# Editing a nanobody against a Bacillus group-specific protein

The target is a group-specific protein from Bacillus, or possibly one domain of it: MAVYFVSYKLFKTPNYYNALHETLQSYEAWMYHQDTTLLLYTKESSKEIYNKLKPCIDDEDSLLIFRVRNDKEGWLAPESWEWINSAFDTKL

The starting design is this nanobody, numbered sequentially along its chain: QVQLQESGGGLVQAGGSLRLSCAASGGISSFKALAWFRQAPGKAREFAAGIFVVSGTTDYEDSVKGRFTISRDNAKNTMYLQMNSLKPEDTAVYYCAAIDKGYFIKGHWERLVDYWGKGTQVTVSS

The predicted pose of the binder on its target:
Amino acid sequence: MAVYFVSYKLFKTPNYYNALHETLQSYEAWMYHQDTTLLLYTKESSKEIYNKLKPCIDDEDSLLIFRVRNDKEGWLAPESWEWINSAFDTKL
Amino acid sequence: QVQLQESGGGLVQAGGSLRLSCAASGGISSFKALAWFRQAPGKAREFAAGIFVVSGTTDYEDSVKGRFTISRDNAKNTMYLQMNSLKPEDTAVYYCAAIDKGYFIKGHWERLVDYWGKGTQVTVSS
């Protein structure tokens, strides 16, 4: 399992992106930080994630995917940290 | 204060159908996800069906897949569970549940629940 940081910017109305959200919510675990930034927990590679998400967005949109390691700091609600720490410990 | 109220439970013969309803005092459209759980006699409360409010994406426990359908009617502020082809093993107290968290863990719906309903009894006779 790996943790991925996913960020996107979407220029069309929300109804255009049902397939994007359905695809993101099909993953085994995920956590939104803000409206357009989330963490994914998956065995897939960044290329496999990209191949699933890219068809769900418009050519004018942006999509960024990074695999992240357990080197993190931040100021978040305790339940968000519980999720993040459990993901890196593979205890999700 | 959020209050969830189930209705539609009762006694039904095996092979029959029931539709459960869940109403929320503040409406259902503000939650991130909604779910049905069930608790059979002497067992832990377990996930049956869930729905993400915005996307409409559903998830089902394997033993109910194809027989149960979760849905919602935002105009009536009501979530439904349509239960078809009922078996005696479906006998349980059924709880509606609401989730306001911004994260998800598949197979762990019970950890995500913020609000529970009071439960409605479903009894399936053989």

The nanobody's CDR3 runs along a target strand, with Gly102, Phe104 and Lys106 hydrogen bonding backbone to backbone with the target's Tyr32, Trp30 and Glu28. Between them, Tyr103 and Ile105 rest against a patch around target Trp83. From CDR2, Phe52 and Ser55 reach a target helix at Glu22 and Gln25.

All structures and affinity changes here are computed, reflecting how a structure prediction model rates each variant's interface. Each round edits the best design so far, called the parent.

## CDR3 and the target strand

Round 1 changes histidine 108 to leucine, which is expected to reduce affinity. His108 has no consistent contact with the target, yet the variant cannot be placed with confidence. The contacts do not explain why.

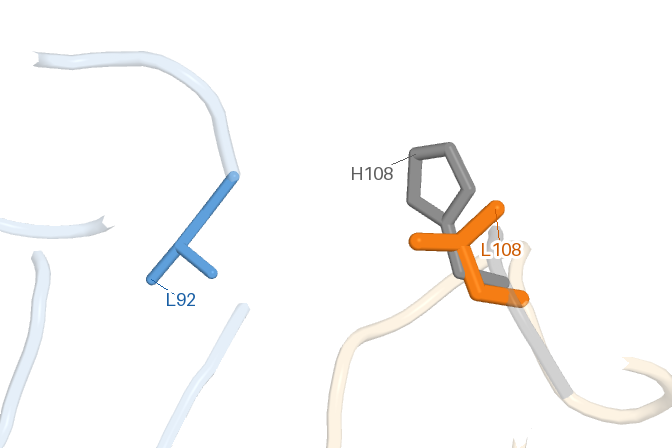
Histidine 108 to leucine near target Leu92, with the old side chain gray, the new one orange and target residues blue. Here and below, any dashes link polar atoms that lie close in one sampled model; the text follows the consensus of the predictions, so the two can differ.

In round 2, isoleucine 105 becomes glutamine, and predicted affinity falls. Ile105 lies against the target's Trp83 and Leu92, while the variant has no reliable pose. A polar amide probably suits these greasy neighbors poorly.

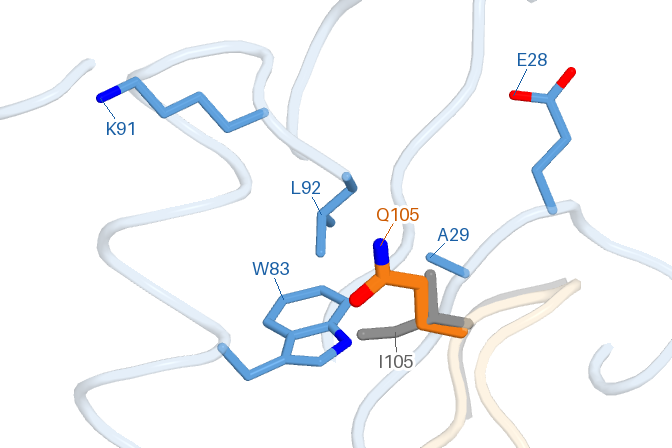
Isoleucine 105 to glutamine, with target Trp83 and Leu92.

Round 3 combines glycine 102 to asparagine with tyrosine 103 to phenylalanine. Together they are expected to enhance affinity greatly. Asn102 keeps the backbone pairing with target Tyr32 and adds a side-chain hydrogen bond to that residue's backbone. Phe103 covers target Met31, Glu79 and Trp83 as tyrosine did, without a hydroxyl that may be costly to bury. Either edit could be responsible, and both enter the parent.

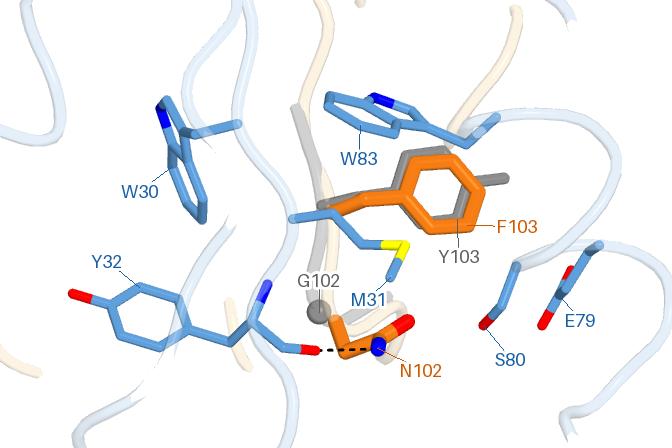
Glycine 102 to asparagine and tyrosine 103 to phenylalanine, with target Met31, Tyr32, Glu79 and Trp83.

Round 4 returns phenylalanine 103 to tyrosine and changes lysine 106 to methionine. A large reduction in affinity is expected, although both positions keep their contacts. The restored hydroxyl may be unwelcome, or the acidic target Glu28 may favor lysine's positive charge. The contacts cannot decide between these readings.

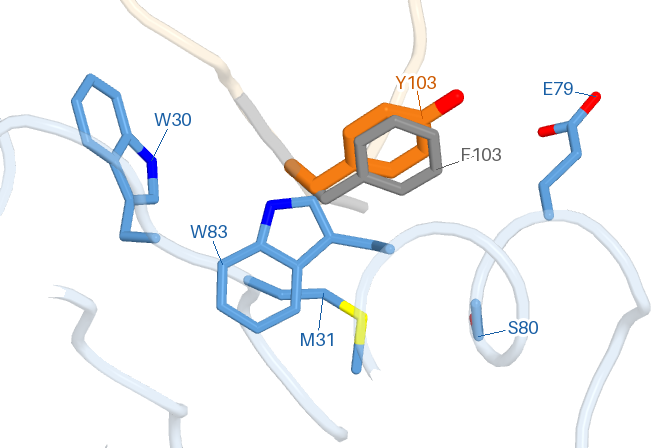
Phenylalanine 103 to tyrosine, with target Met31, Glu79 and Trp83.

For round 5, lysine 101 becomes serine and phenylalanine 104 becomes proline, sharply lowering predicted affinity. In the parent, Lys101 leans on target Glu79, and Phe104 both touches and pairs with target Trp30. No dependable pose emerges for the variant. Proline lacks the backbone NH used in strand pairing, a plausible cause, though the lysine is also gone.

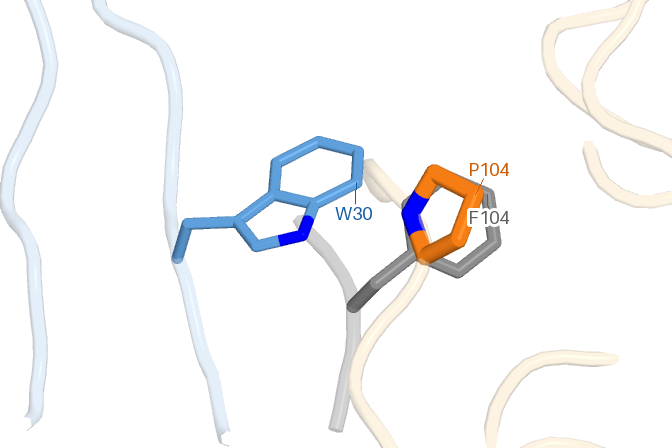
Phenylalanine 104 to proline beside target Trp30, with the variant laid onto the parent's pose.

Round 6 tries lysine 101 to tyrosine with phenylalanine 104 to lysine. This pair is expected to reduce affinity strongly, and the model cannot settle on a complex. Lysine retains a backbone NH at 104, so the trouble may be losing the ring beside target Trp30, the charge near target Glu79, or both.

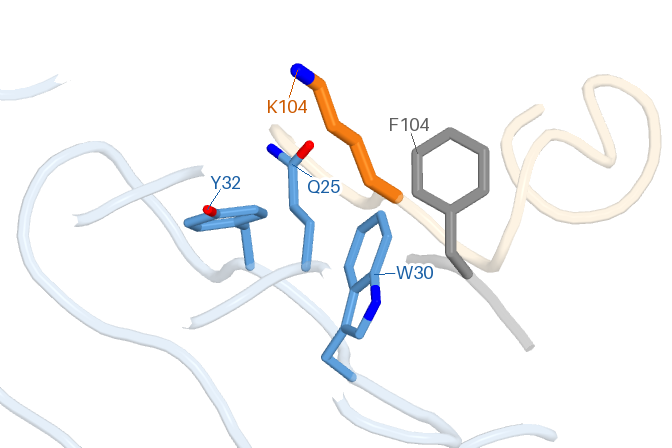
Phenylalanine 104 to lysine, with target Gln25, Trp30 and Tyr32.

Asparagine 102 to phenylalanine and phenylalanine 104 to histidine make up round 7, and predicted affinity drops steeply. The pose becomes uncertain. Phenylalanine cannot supply asparagine's side-chain bond to target Tyr32, and histidine offers target Trp30 a smaller, more polar ring.

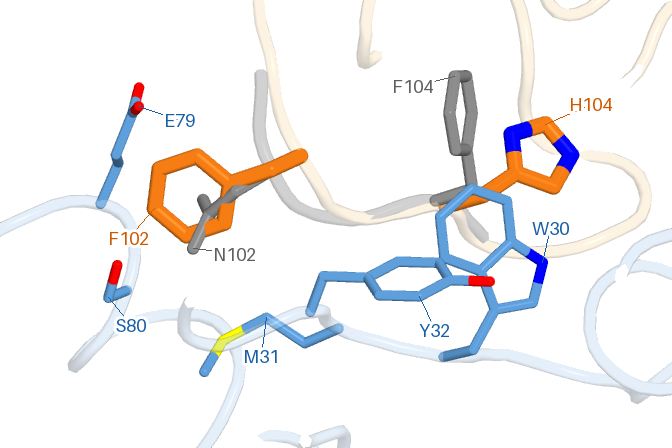
Asparagine 102 to phenylalanine and phenylalanine 104 to histidine, with target Trp30 and Tyr32.

Round 8 changes phenylalanine 52 to tyrosine, in CDR2, and asparagine 102 to lysine. Affinity is expected to be much lower, with no trustworthy pose. The first edit adds a hydroxyl to the ring that meets target Gln25 and Trp30. The second puts a long, charged chain where a compact amide bonds to the target backbone. Their effects cannot be separated.

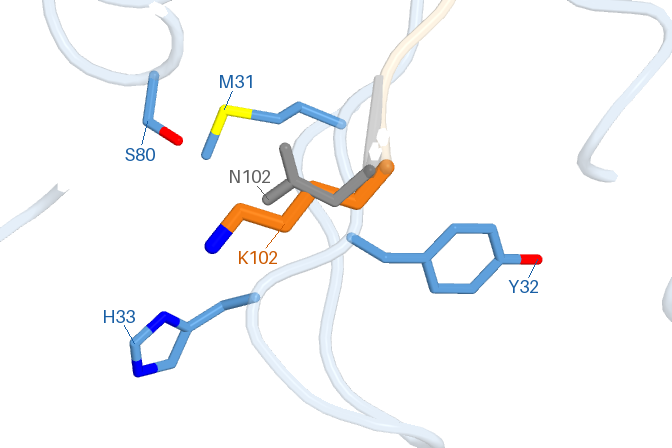
Asparagine 102 to lysine, with target Met31, Tyr32 and Ser80.

In round 9, asparagine 102 becomes tryptophan and phenylalanine 103 becomes aspartate, which is expected to reduce affinity greatly. The nanobody shifts. Trp102 lies against target His21, Tyr32, Gln34 and Asp35, while Asp103 leaves the Trp83 patch and bonds to the backbone of target Gln34. Phe104 now pairs with target Tyr32 instead of Trp30, and Lys106 loses its pairing with target Glu28. The strand has slipped out of register, and the new contacts apparently do not compensate.

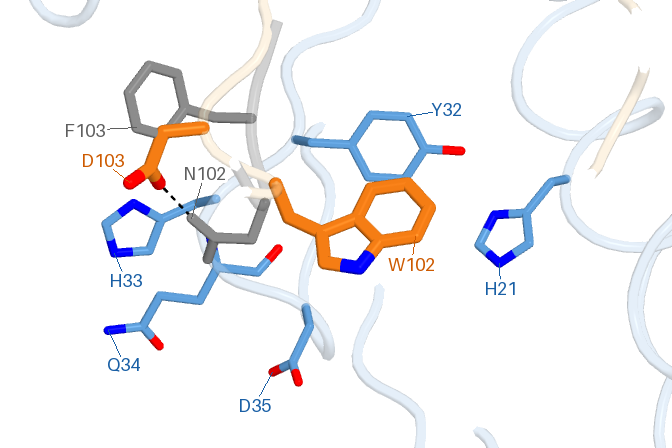
Asparagine 102 to tryptophan and phenylalanine 103 to aspartate, with target His21, Tyr32, Gln34 and Asp35 and the old binder laid onto the new pose.

## CDR2, the target helix and the neighboring strand

Round 10 pairs threonine 57 to lysine with phenylalanine 103 to isoleucine, and the prediction is reduced affinity. Thr57 hydrogen bonds to target Gln25, whereas Lys57 merely rests against Gln25 and Ser26. Ile103 still touches target Met31 and Trp83 but no longer reaches Glu79. Either loss could matter.

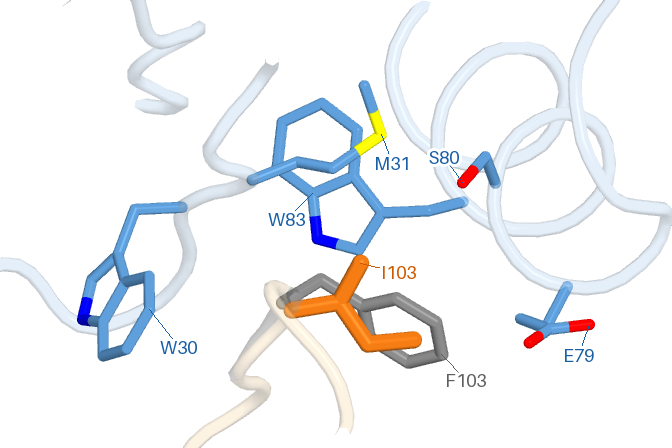
Phenylalanine 103 to isoleucine, with target Met31, Glu79 and Trp83.

Round 11 changes threonine 57 to asparagine alone, an edit expected to enhance affinity. In place of threonine's bond to target Gln25, Asn57 bonds to the backbone of Glu22 and Gln25 and nestles against Glu22. The nanobody's Val54 gains contact with target His21, and Ser55 with His21 and Glu22, although Phe52 leaves Gln25. The amide seems to seat CDR2 more closely on the helix, and Asn57 is carried forward.

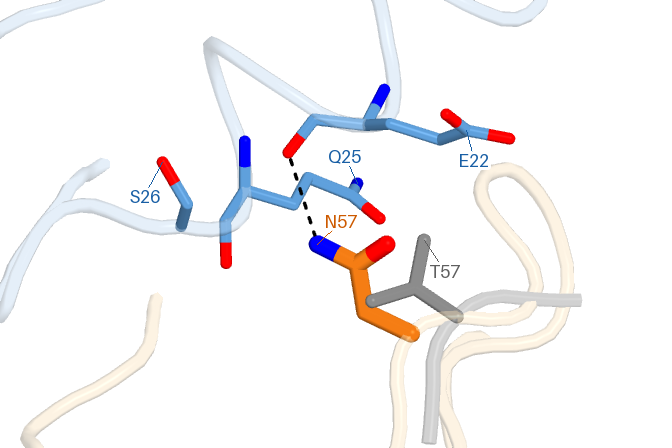
Threonine 57 to asparagine, with target Glu22, Gln25 and Ser26.

Back in CDR3, round 12 turns phenylalanine 104 into serine, at a large cost in predicted affinity. Serine preserves the backbone bonds to target Trp30 and Trp83 and still touches Trp30. However, contact with target Glu28 disappears, as does the bond from Ser55's backbone to target Gln25. This lone edit suggests that the bulky ring matters even when strand pairing survives.

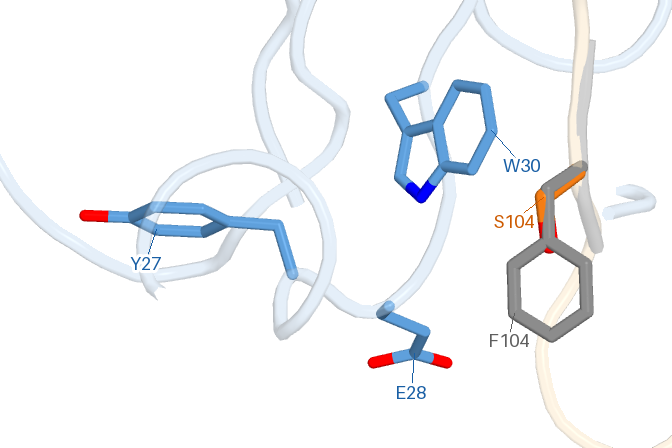
Phenylalanine 104 to serine, with target Tyr27, Glu28 and Trp30.

Round 13 makes serine 55 asparagine and asparagine 57 aspartate. Expected affinity declines sharply. Asn55 still hydrogen bonds to target Gln25 but loses serine's close fit along the helix, and Val54 leaves target His21. Asp57 gives up the bonds to the helix backbone and brings a negative charge near target Glu22, which probably repels it.

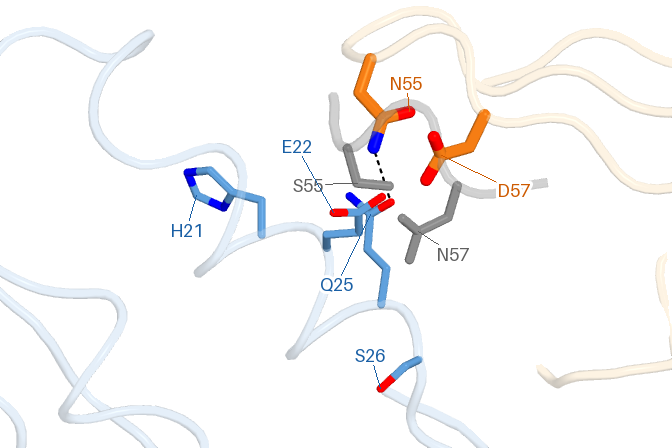
Serine 55 to asparagine and asparagine 57 to aspartate, with target His21, Glu22 and Gln25.

Round 14 edits CDR3 with asparagine 102 to lysine and isoleucine 105 to serine, which are expected to reduce affinity substantially. The model finds no convincing placement. The variant lacks both the amide that bonds to target Tyr32 and the hydrophobic side chain against target Trp83 and Leu92, echoing rounds 8 and 2.

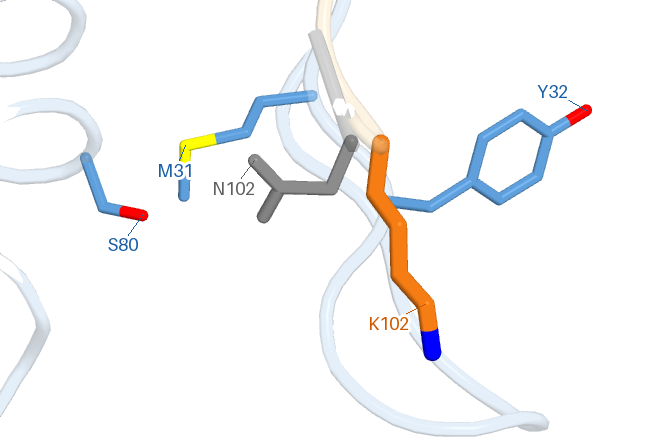
Asparagine 102 to lysine, with target Met31, Tyr32 and Ser80.

In round 15, serine 55 becomes lysine, and predicted affinity is far lower. Lys55 touches target His21 and reaches Tyr32 for a hydrogen bond, but abandons Glu22 and Gln25. Val54 loses target His21, and Asn57 loses its bonds to the helix backbone, though it and Phe52 now touch Gln25. A small residue at 55 probably lets the whole loop lie close.

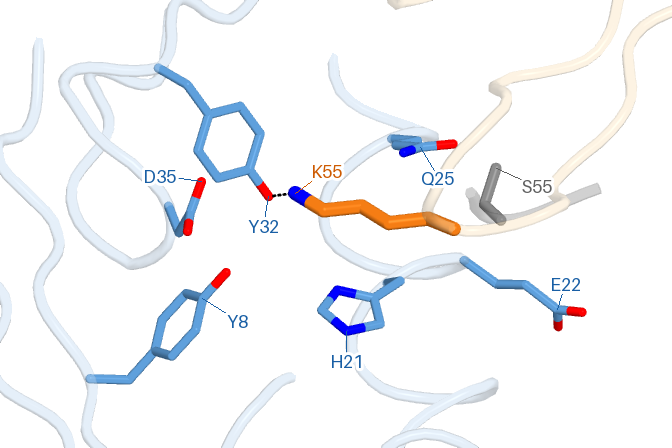
Serine 55 to lysine, with target His21, Glu22, Gln25 and Tyr32.

Round 16 changes phenylalanine 52 to leucine and valine 54 to isoleucine. The pair is expected to enhance affinity. Leu52 keeps contact with target Trp30 and adds Gln25, while Ile54 stays on target His21. Lys106 gains a bond to the backbone of target Ser26, although the bonds from Asn57 to the Gln25 backbone and from Phe104 to Trp83 disappear. The reshaped hydrophobic pair may fit better, but neither edit is tested alone. Both are kept.

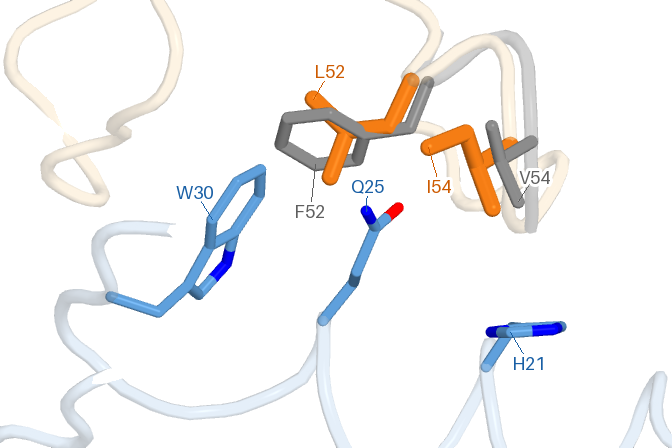
Phenylalanine 52 to leucine and valine 54 to isoleucine, with target His21, Gln25 and Trp30.

## The whole interface

The best design comes from round 16 and carries Leu52, Ile54, Asn57, Asn102 and Phe103. Its interface is modelled with confidence, and its predicted affinity is far above that of the starting design.

Final sequence: QVQLQESGGGLVQAGGSLRLSCAASGGISSFKALAWFRQAPGKAREFAAGILVISGNTDYEDSVKGRFTISRDNAKNTMYLQMNSLKPEDTAVYYCAAIDKNFFIKGHWERLVDYWGKGTQVTVSS

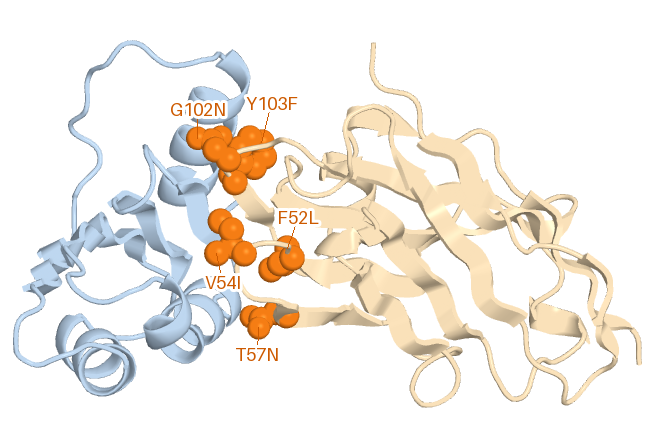
The final complex, with the target pale blue, the binder pale orange and side chains that differ from the start as orange spheres.

Against this target, the predictions favor a CDR3 that pairs in register with the strand, through binder positions 102, 104 and 106 opposite target Tyr32, Trp30 and Glu28. Phenylalanine at 104 beside target Trp30 and isoleucine at 105 against target Trp83 and Leu92 have the support of single edits. Asparagine at 102, bonding to the target backbone, and phenylalanine at 103, over target Met31, Glu79 and Trp83, are favored as a pair. Lys101, Lys106 and His108 are best retained, though the reasons are less clear.

Along the helix, the predictions favor a small serine at binder position 55 and a neutral asparagine at 57, flanked by leucine at 52 and isoleucine at 54. They disfavor polar replacements at 104 or 105, proline within the paired strand, long or bulky side chains at 55 or 102, and a negative charge beside target Glu22, though several of these appear only alongside another edit.